# A nanobody against an AcrR family transcriptional regulator

Target, a DNA-binding transcriptional regulator of the AcrR family: MGRTPDPNRKPELLGRIMEHVATEPLSRMTFRSLASALGVSTYSFVYHFGSRQEMIDAILEEGVRQQTESLVGVDVTAFDRDQFRDWYKEAFRHSLRENNRTGLRLQFEAGALEPIDPDIGKRVTTSFTQWRDTVKSWLKKQGIETRRAGVLATWLVDSAAGLHFGYLMIGDRTGTVQAFDLFLDAFLREAFDA

Starting nanobody (VHH): EVQLVESGGRLVRTGGSLRLSCAASGFTSDPSAYGWFRQAPGKEREVVAAIISFFGTTTHASFVKGRFTISRDNAKNTVYLQMNSLKPEDTAVYYCAAQEYFSYFARLFFYYWGQGTQVTVSS

Co-folded model of the target and the binder:
């Protein structure tokens, strides 16, 4: 008769993994490499995480989880234009917390690897696509024609990610926030005031 | 095809209790999060509670804290909202929502939504 799993073991182990991944590329992470680095058995990783893909999913999810106490979902498609602008400016500022750069790096690494590594999965691509779809839906509810709404959604979402990448490389939070505010105001003028 | 189907909404008296269910199907992998939202007539849809699947972490809106509890049955792929000490202002259509993956690009919204179930609390 086997021992009942400690319900806190997986979160504890994941916390130790996150300290390790601050200095290691996602592409090098395997059960064996992490087990060696942490001084635990590869059996522990298989038992708690299952597959490498599931472990990587957990790592990527943990990289953004530090915001779960404030994780308050919204229905973005119900916003008017002022609500959308104000919400997005706050959401973007929130995404640039200084203690999140490791998680941000992991997101960009995963996104680059997803086309070529089946163990990385498709989580970043799926999130990107779903966010574009959500913004597109919002633009259509604001009266924008479907094809144009798709182009505008791509412009908004992908440009914001570019600003995240600049922040990741340089660490200039103030400049990045100022650039985002300028960009979002210009986007809204292009979408609605032309 | 992803589907979220809510059930259990009905008329209850002030002070009563009610349990809502959300049956989830069609996902290729377990969603990162589920949420319960509500929308009263003339109001915006607002979050009530959310559960993060990888760790079972729950959050609840301050206006329901201590009265409502979100939970999940992994074996049945079902999410619940236990609603106690109901008040007339809890009257709303309640929606189940899910987010398959969180990332920096999509962590503040839910992509999949159910059609809703009506909860009415009478005085």

The site spans several helices and a loop. The binder's CDR3 lies across target V64, the stretch from N100 to F108, and the helix running from R123 to T134. CDR2 sits by target P11, L14, E61 and R65, while the framework meets the target loop from L71 to D75. Residues are numbered sequentially along each chain, not by an antibody scheme.

Every structure and every effect on binding described here is computed, and none is measured. Each variant is made from the working design, the best one so far, and compared with it.

## CDR2 and the aromatic side chains of CDR3

If F54R is applied to the binder, predicted binding goes up. This CDR2 position rests against target E61 with either side chain. Arginine probably suits that acidic neighbour better than a phenyl ring does, even though it brings a positive charge near target R123 and binder F55 loses contact with target E62. F54R joins the working design.

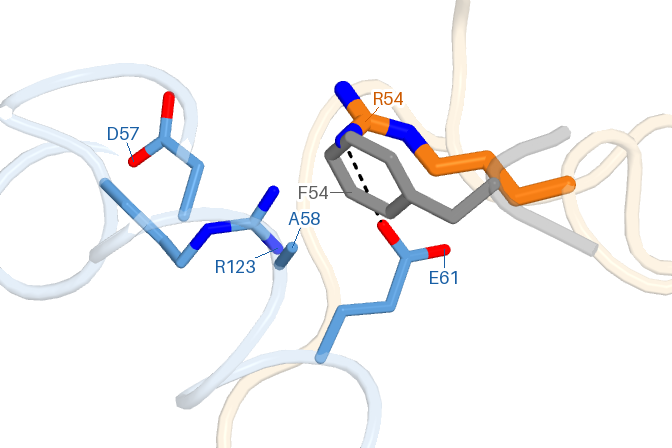
F54R is shown with the old side chain in gray, the new one in orange, and target D57, A58, E61 and R123 in blue. These views use one predicted model apiece and draw its polar contacts as dashes; the description keeps to bonds found in a majority of the models.

If we introduce Y101W, the prediction is looser binding. In CDR3, the tyrosine lies against target R123 and T126. Tryptophan keeps R123 but leaves T126 for L60, E61 and S127, while binder F102 loses touch with target E61. The larger ring may crowd its neighbour, and Y101 stays.

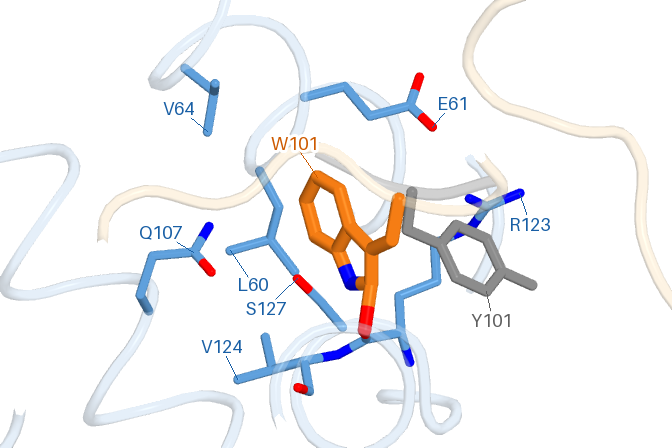
Y101W is shown among target L60, E61, R123 and S127.

Introduced into this binder, F109H is a large setback for predicted binding. This CDR3 phenylalanine nestles against target Q130, W131 and T134. The variant cannot be placed reliably on the target, so its contacts are unknown, but a smaller, polar ring is plausibly a poor partner for W131. F109 is retained.

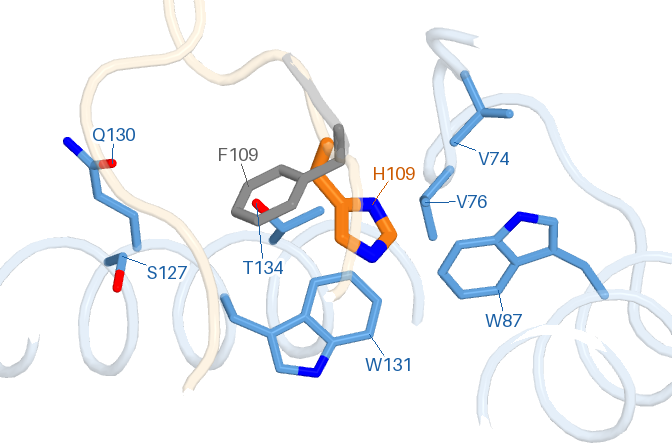
F109H is laid onto the earlier design's pose, near target W87, Q130, W131 and T134.

With R54S applied, modelled binding falls sharply. The arginine reaches target E61, whereas the serine variant has no dependable bound arrangement. Both phenylalanine and arginine extend far enough to touch E61, so serine may simply be too short. The working design keeps R54.

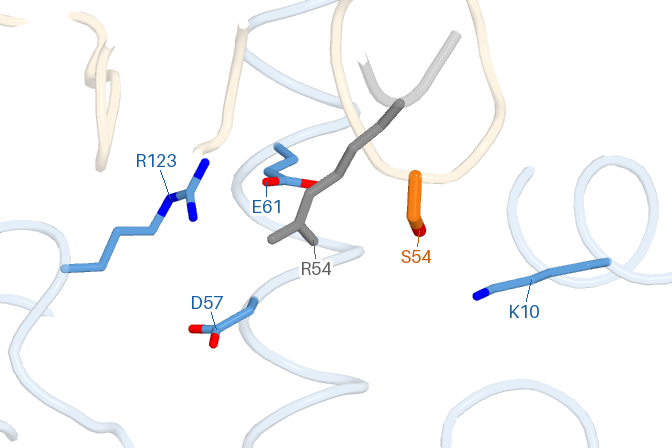
R54S is shown with target K10, D57, E61 and R123.

If we introduce Y104L, we can expect much looser binding. This CDR3 tyrosine fits against target N100, G103, L104 and Q107 and hydrogen-bonds to the backbone of N100. The leucine variant's placement is too uncertain to describe. A branched aliphatic group may fit poorly where a flat one lay, and the mutation is dropped.

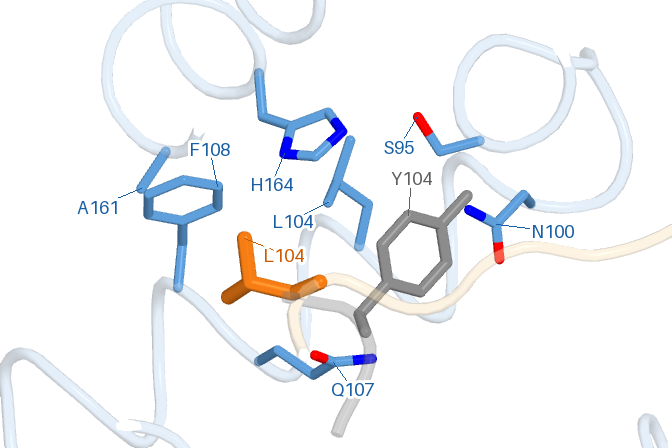
Y104L is shown among target S95, N100, L104, Q107 and F108.

Y111H is a major setback for computed binding. Near the end of CDR3, the tyrosine leans on target Q130 and D133 and hydrogen-bonds to D133. No trustworthy complex emerges with histidine, which may be too short to make the same bond. Y111 remains.

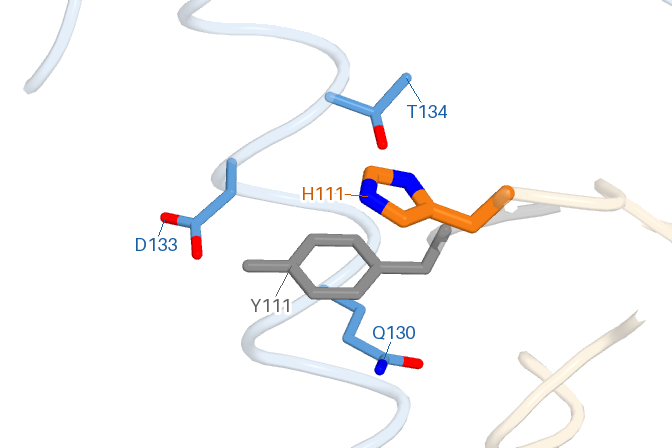
Y111H is shown beside target Q130, D133 and T134.

If F109Y is applied, predicted binding drops steeply. The mutation only adds a hydroxyl to the ring that meets target Q130, W131 and T134, yet the binder no longer settles convincingly on the site. As with histidine, a likely reading is that this spot resists polar groups, and it may also lack room. F109 again stays.

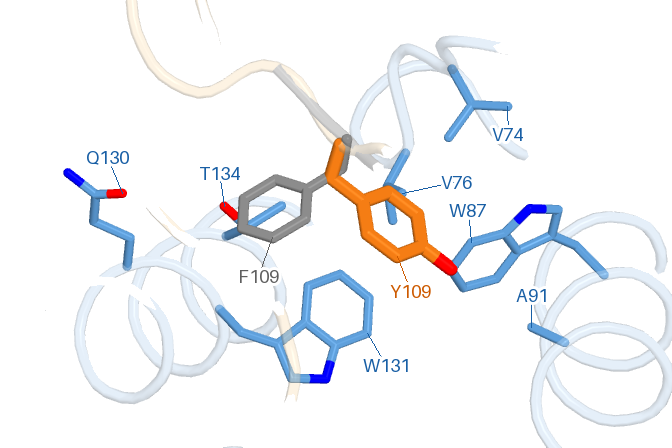
F109Y is overlaid on the earlier design's pose, with target V74, V76, W87 and W131.

## CDR1 and the surface from target V64 to D75

If we introduce D30R, the prediction is tighter binding. Neither side chain at this CDR1 position makes a lasting contact with the target. Elsewhere, binder F102 gains a backbone hydrogen bond to target R123, and binder R107 comes against target V64. The effect appears indirect, perhaps because the charge reversal suits a site with several acidic residues. D30R is carried forward.

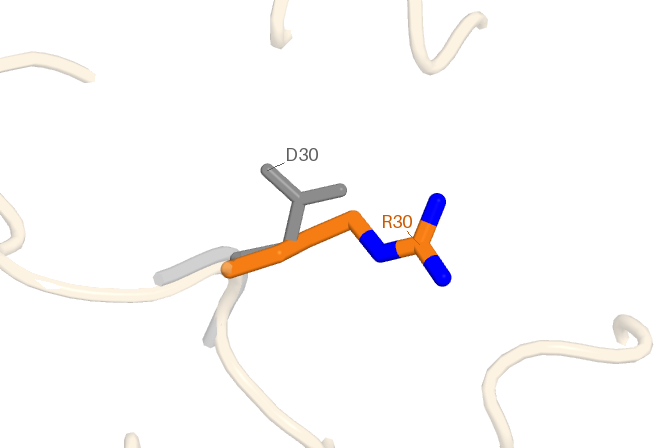
D30R is shown with no target residue close enough to draw.

Introduced into this binder, F102L is a large improvement for predicted binding. The CDR3 phenylalanine touches target V64 and bonds through its backbone to R123. Leucine keeps V64, adds R65 and gives up that bond. Binder F37, V47 and Y104 gain contacts with target D75, V72 and V64, respectively, although binder S103 loses its hydrogen bond to target S127 and binder R107 leaves V64. The smaller hydrophobic side chain may let the whole binder seat better. F102L enters the working design.

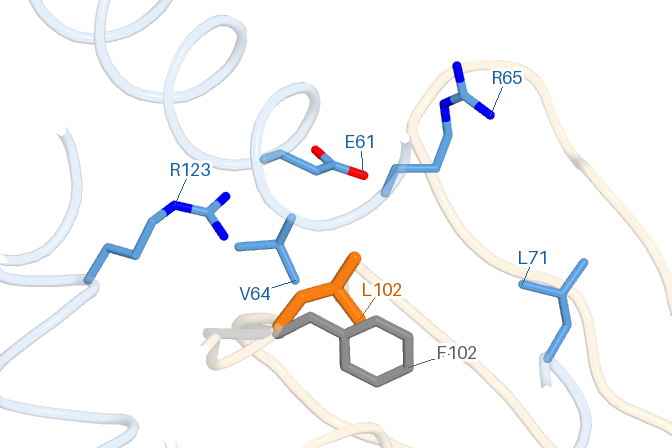
F102L is shown with target E61, V64, R65, L71 and R123.

If L108W is applied, modelled binding goes down. This CDR3 leucine lies on target loop residues L71 and G73, whereas tryptophan meets W87 instead. Binder L102 and S103 regain their hydrogen bonds, but binder V47 parts from target V72 and binder T59 loses its bond to the target L71 backbone. The added bulk seems to shift the binder along the loop, and L108 is kept.

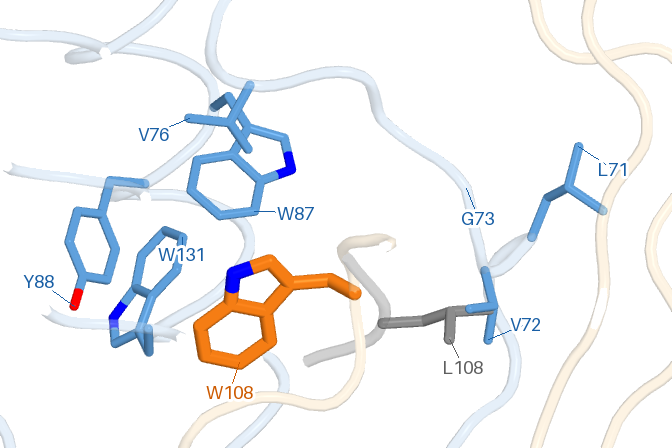
L108W is shown among target L71, G73, W87 and W131.

## The target's R123 to T134 helix and L71 to D75 loop

If we introduce Y111F, much looser binding is expected. Removing the hydroxyl removes the hydrogen bond to target D133, and the ring moves from Q130 and D133 to W131 and T134. Framework residues F37 and V47 also shift on the target loop. Together with Y111H, this suggests that the position needs a hydrogen-bond donor held at tyrosine's length. Y111 stays.

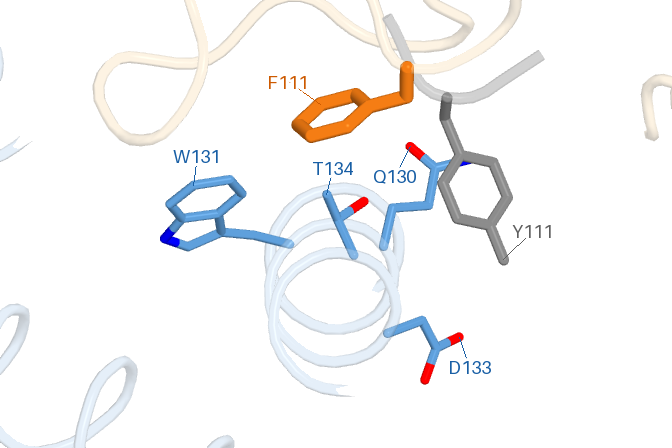
Y111F is shown beside target Q130, W131, D133 and T134.

T59W is a roughly neutral change for predicted binding. Both side chains at this CDR2 position touch target L71 and V72, but only threonine hydrogen-bonds to the L71 backbone. Contacts with target R65 and E61 pass from binder S53 and R54 to F55 and L102, so gains and losses may cancel. The working design keeps T59.

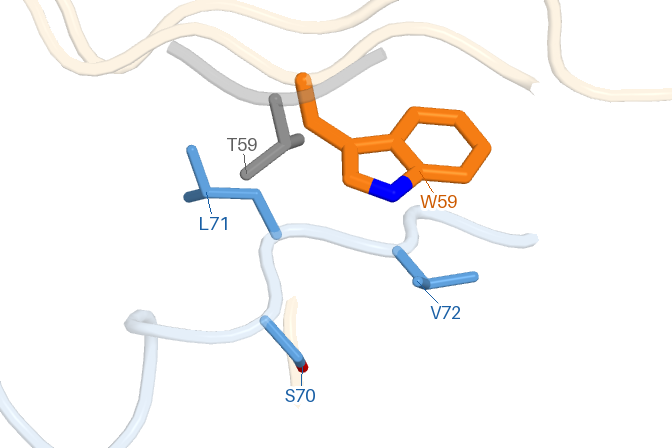
T59W is shown next to target S70, L71 and V72.

With Y101V applied, computed binding goes down sharply. Valine touches target R123 and T126 just as tyrosine does, so its partners alone do not explain the drop. Among the changes farther away, binder F37, T59 and Y104 lose interactions with target D75, the L71 backbone and V64. With both a larger and a smaller residue faring worse, tyrosine's size may help position the binder. It is retained.

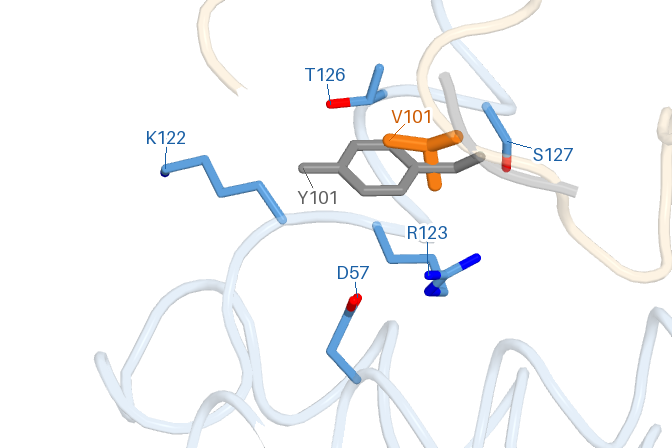
Y101V is shown with target K122, R123, T126 and S127.

## CDR3 near target N100 and W87

If we introduce Y104N, predicted binding holds about steady. Like tyrosine, asparagine touches target V64, G103, L104 and Q107, and its amide hydrogen-bonds to N100, Q107 and the backbone of G63. Some CDR2 contacts are lost. A flat, polar amide may make up for the missing ring in a way that leucine cannot. The mutation is not carried forward.

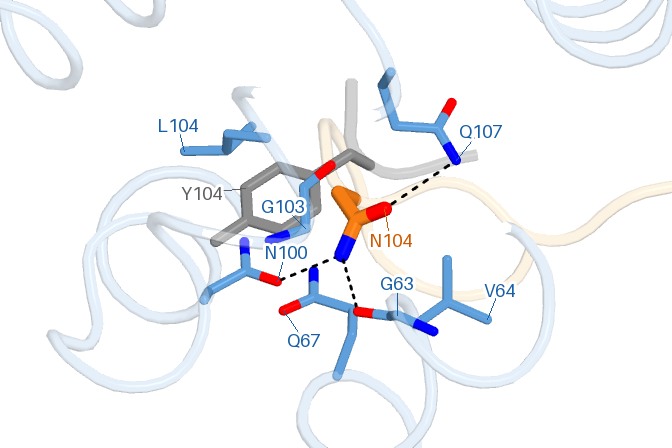
Y104N is shown among target G63, V64, N100, G103 and Q107.

Introduced into this binder, F109L is a setback for modelled binding. Leucine keeps target W131 but exchanges Q130 and T134 for V76 and W87, and binder L108 comes away from target G73. Hydrophobic character alone appears insufficient, with the phenyl ring probably covering the helix better. F109 remains.

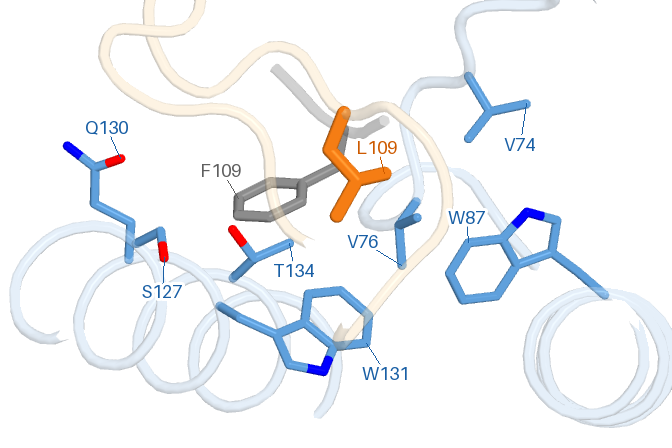
F109L is shown with target V76, W87, Q130, W131 and T134.

If Y104F is applied, predicted binding stays essentially flat. The ring still lies against target V64, N100, G103, L104 and Q107. The hydrogen bond to the N100 backbone disappears, while the residue now touches target Q67 and bonds to it through its own backbone. This hydroxyl seems dispensable, unlike that of binder Y111. The working design keeps Y104.

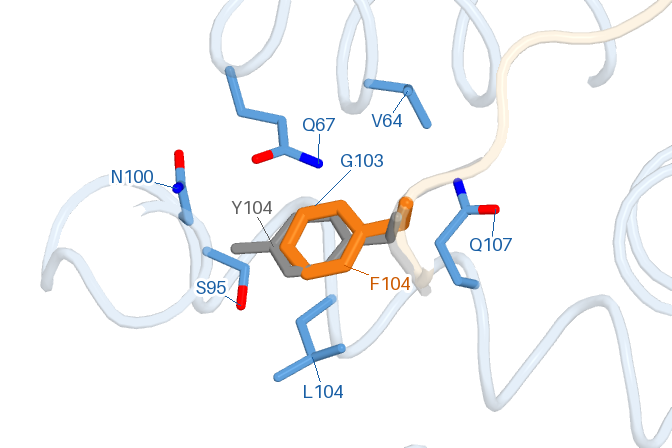
Y104F is shown among target V64, Q67, N100, L104 and Q107.

If we introduce R107G, the prediction is tighter binding. The CDR3 arginine lies against target A91 and H94, whereas glycine only grazes L71 and W87. Binder I52 now meets target E69, binder T57 hydrogen-bonds to that same glutamate, and binder E44 reaches target A78. Binder R54 also escapes the like charge of target R123, though binder V47 and T59 lose interactions with the loop. Removing a long side chain, or freeing the backbone, may allow this reseating. R107G is kept.

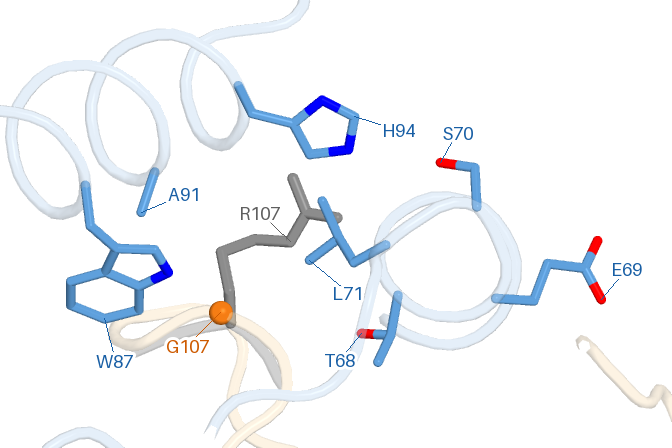
R107G is shown with target E69, L71, W87, A91 and H94.

## The whole interface

The best design overall carries D30R+F54R+F102L+R107G. It is predicted to bind far better than the start, and its interface is modelled with confidence.

Final sequence: EVQLVESGGRLVRTGGSLRLSCAASGFTSRPSAYGWFRQAPGKEREVVAAIISRFGTTTHASFVKGRFTISRDNAKNTVYLQMNSLKPEDTAVYYCAAQEYLSYFAGLFFYYWGQGTQVTVSS

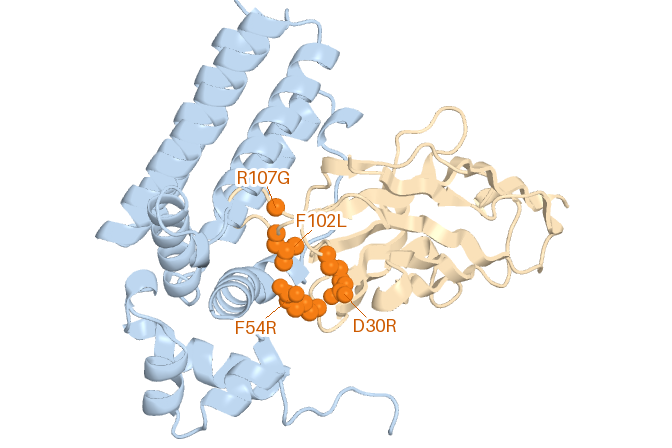
The final complex is shown with the target in pale blue, the binder in pale orange, and the side chains that differ from the start as orange spheres.

Along the target's R123 to T134 helix, the predictions favor specific aromatic residues in the binder: Y101 against R123 and T126, F109 against W131, and Y111 bonded to D133. Every replacement tried at these positions lowers predicted binding. Binder position 104, beside target G103 and Q107, accepts tyrosine, phenylalanine or asparagine, all of which end in a flat group.

Near the target's acidic residues, the predictions favor a long, positive side chain at binder position 54, where arginine forms salt bridges with target D57 and E61 in the final model. They also prefer arginine to aspartate at binder position 30, outside the direct contacts. Within CDR3, the smaller leucine at 102 and glycine at 107 are favored. The target loop is held by binder L108, which pairs backbone to backbone with target V74, and by framework F37, R45 and W113 around target D75, although those framework positions are untested.

In the binder, the predictions argue against serine at 54, leucine at 104, tryptophan or valine at 101, tryptophan at 108, a polar ring or leucine at 109, and loss of the hydroxyl at 111.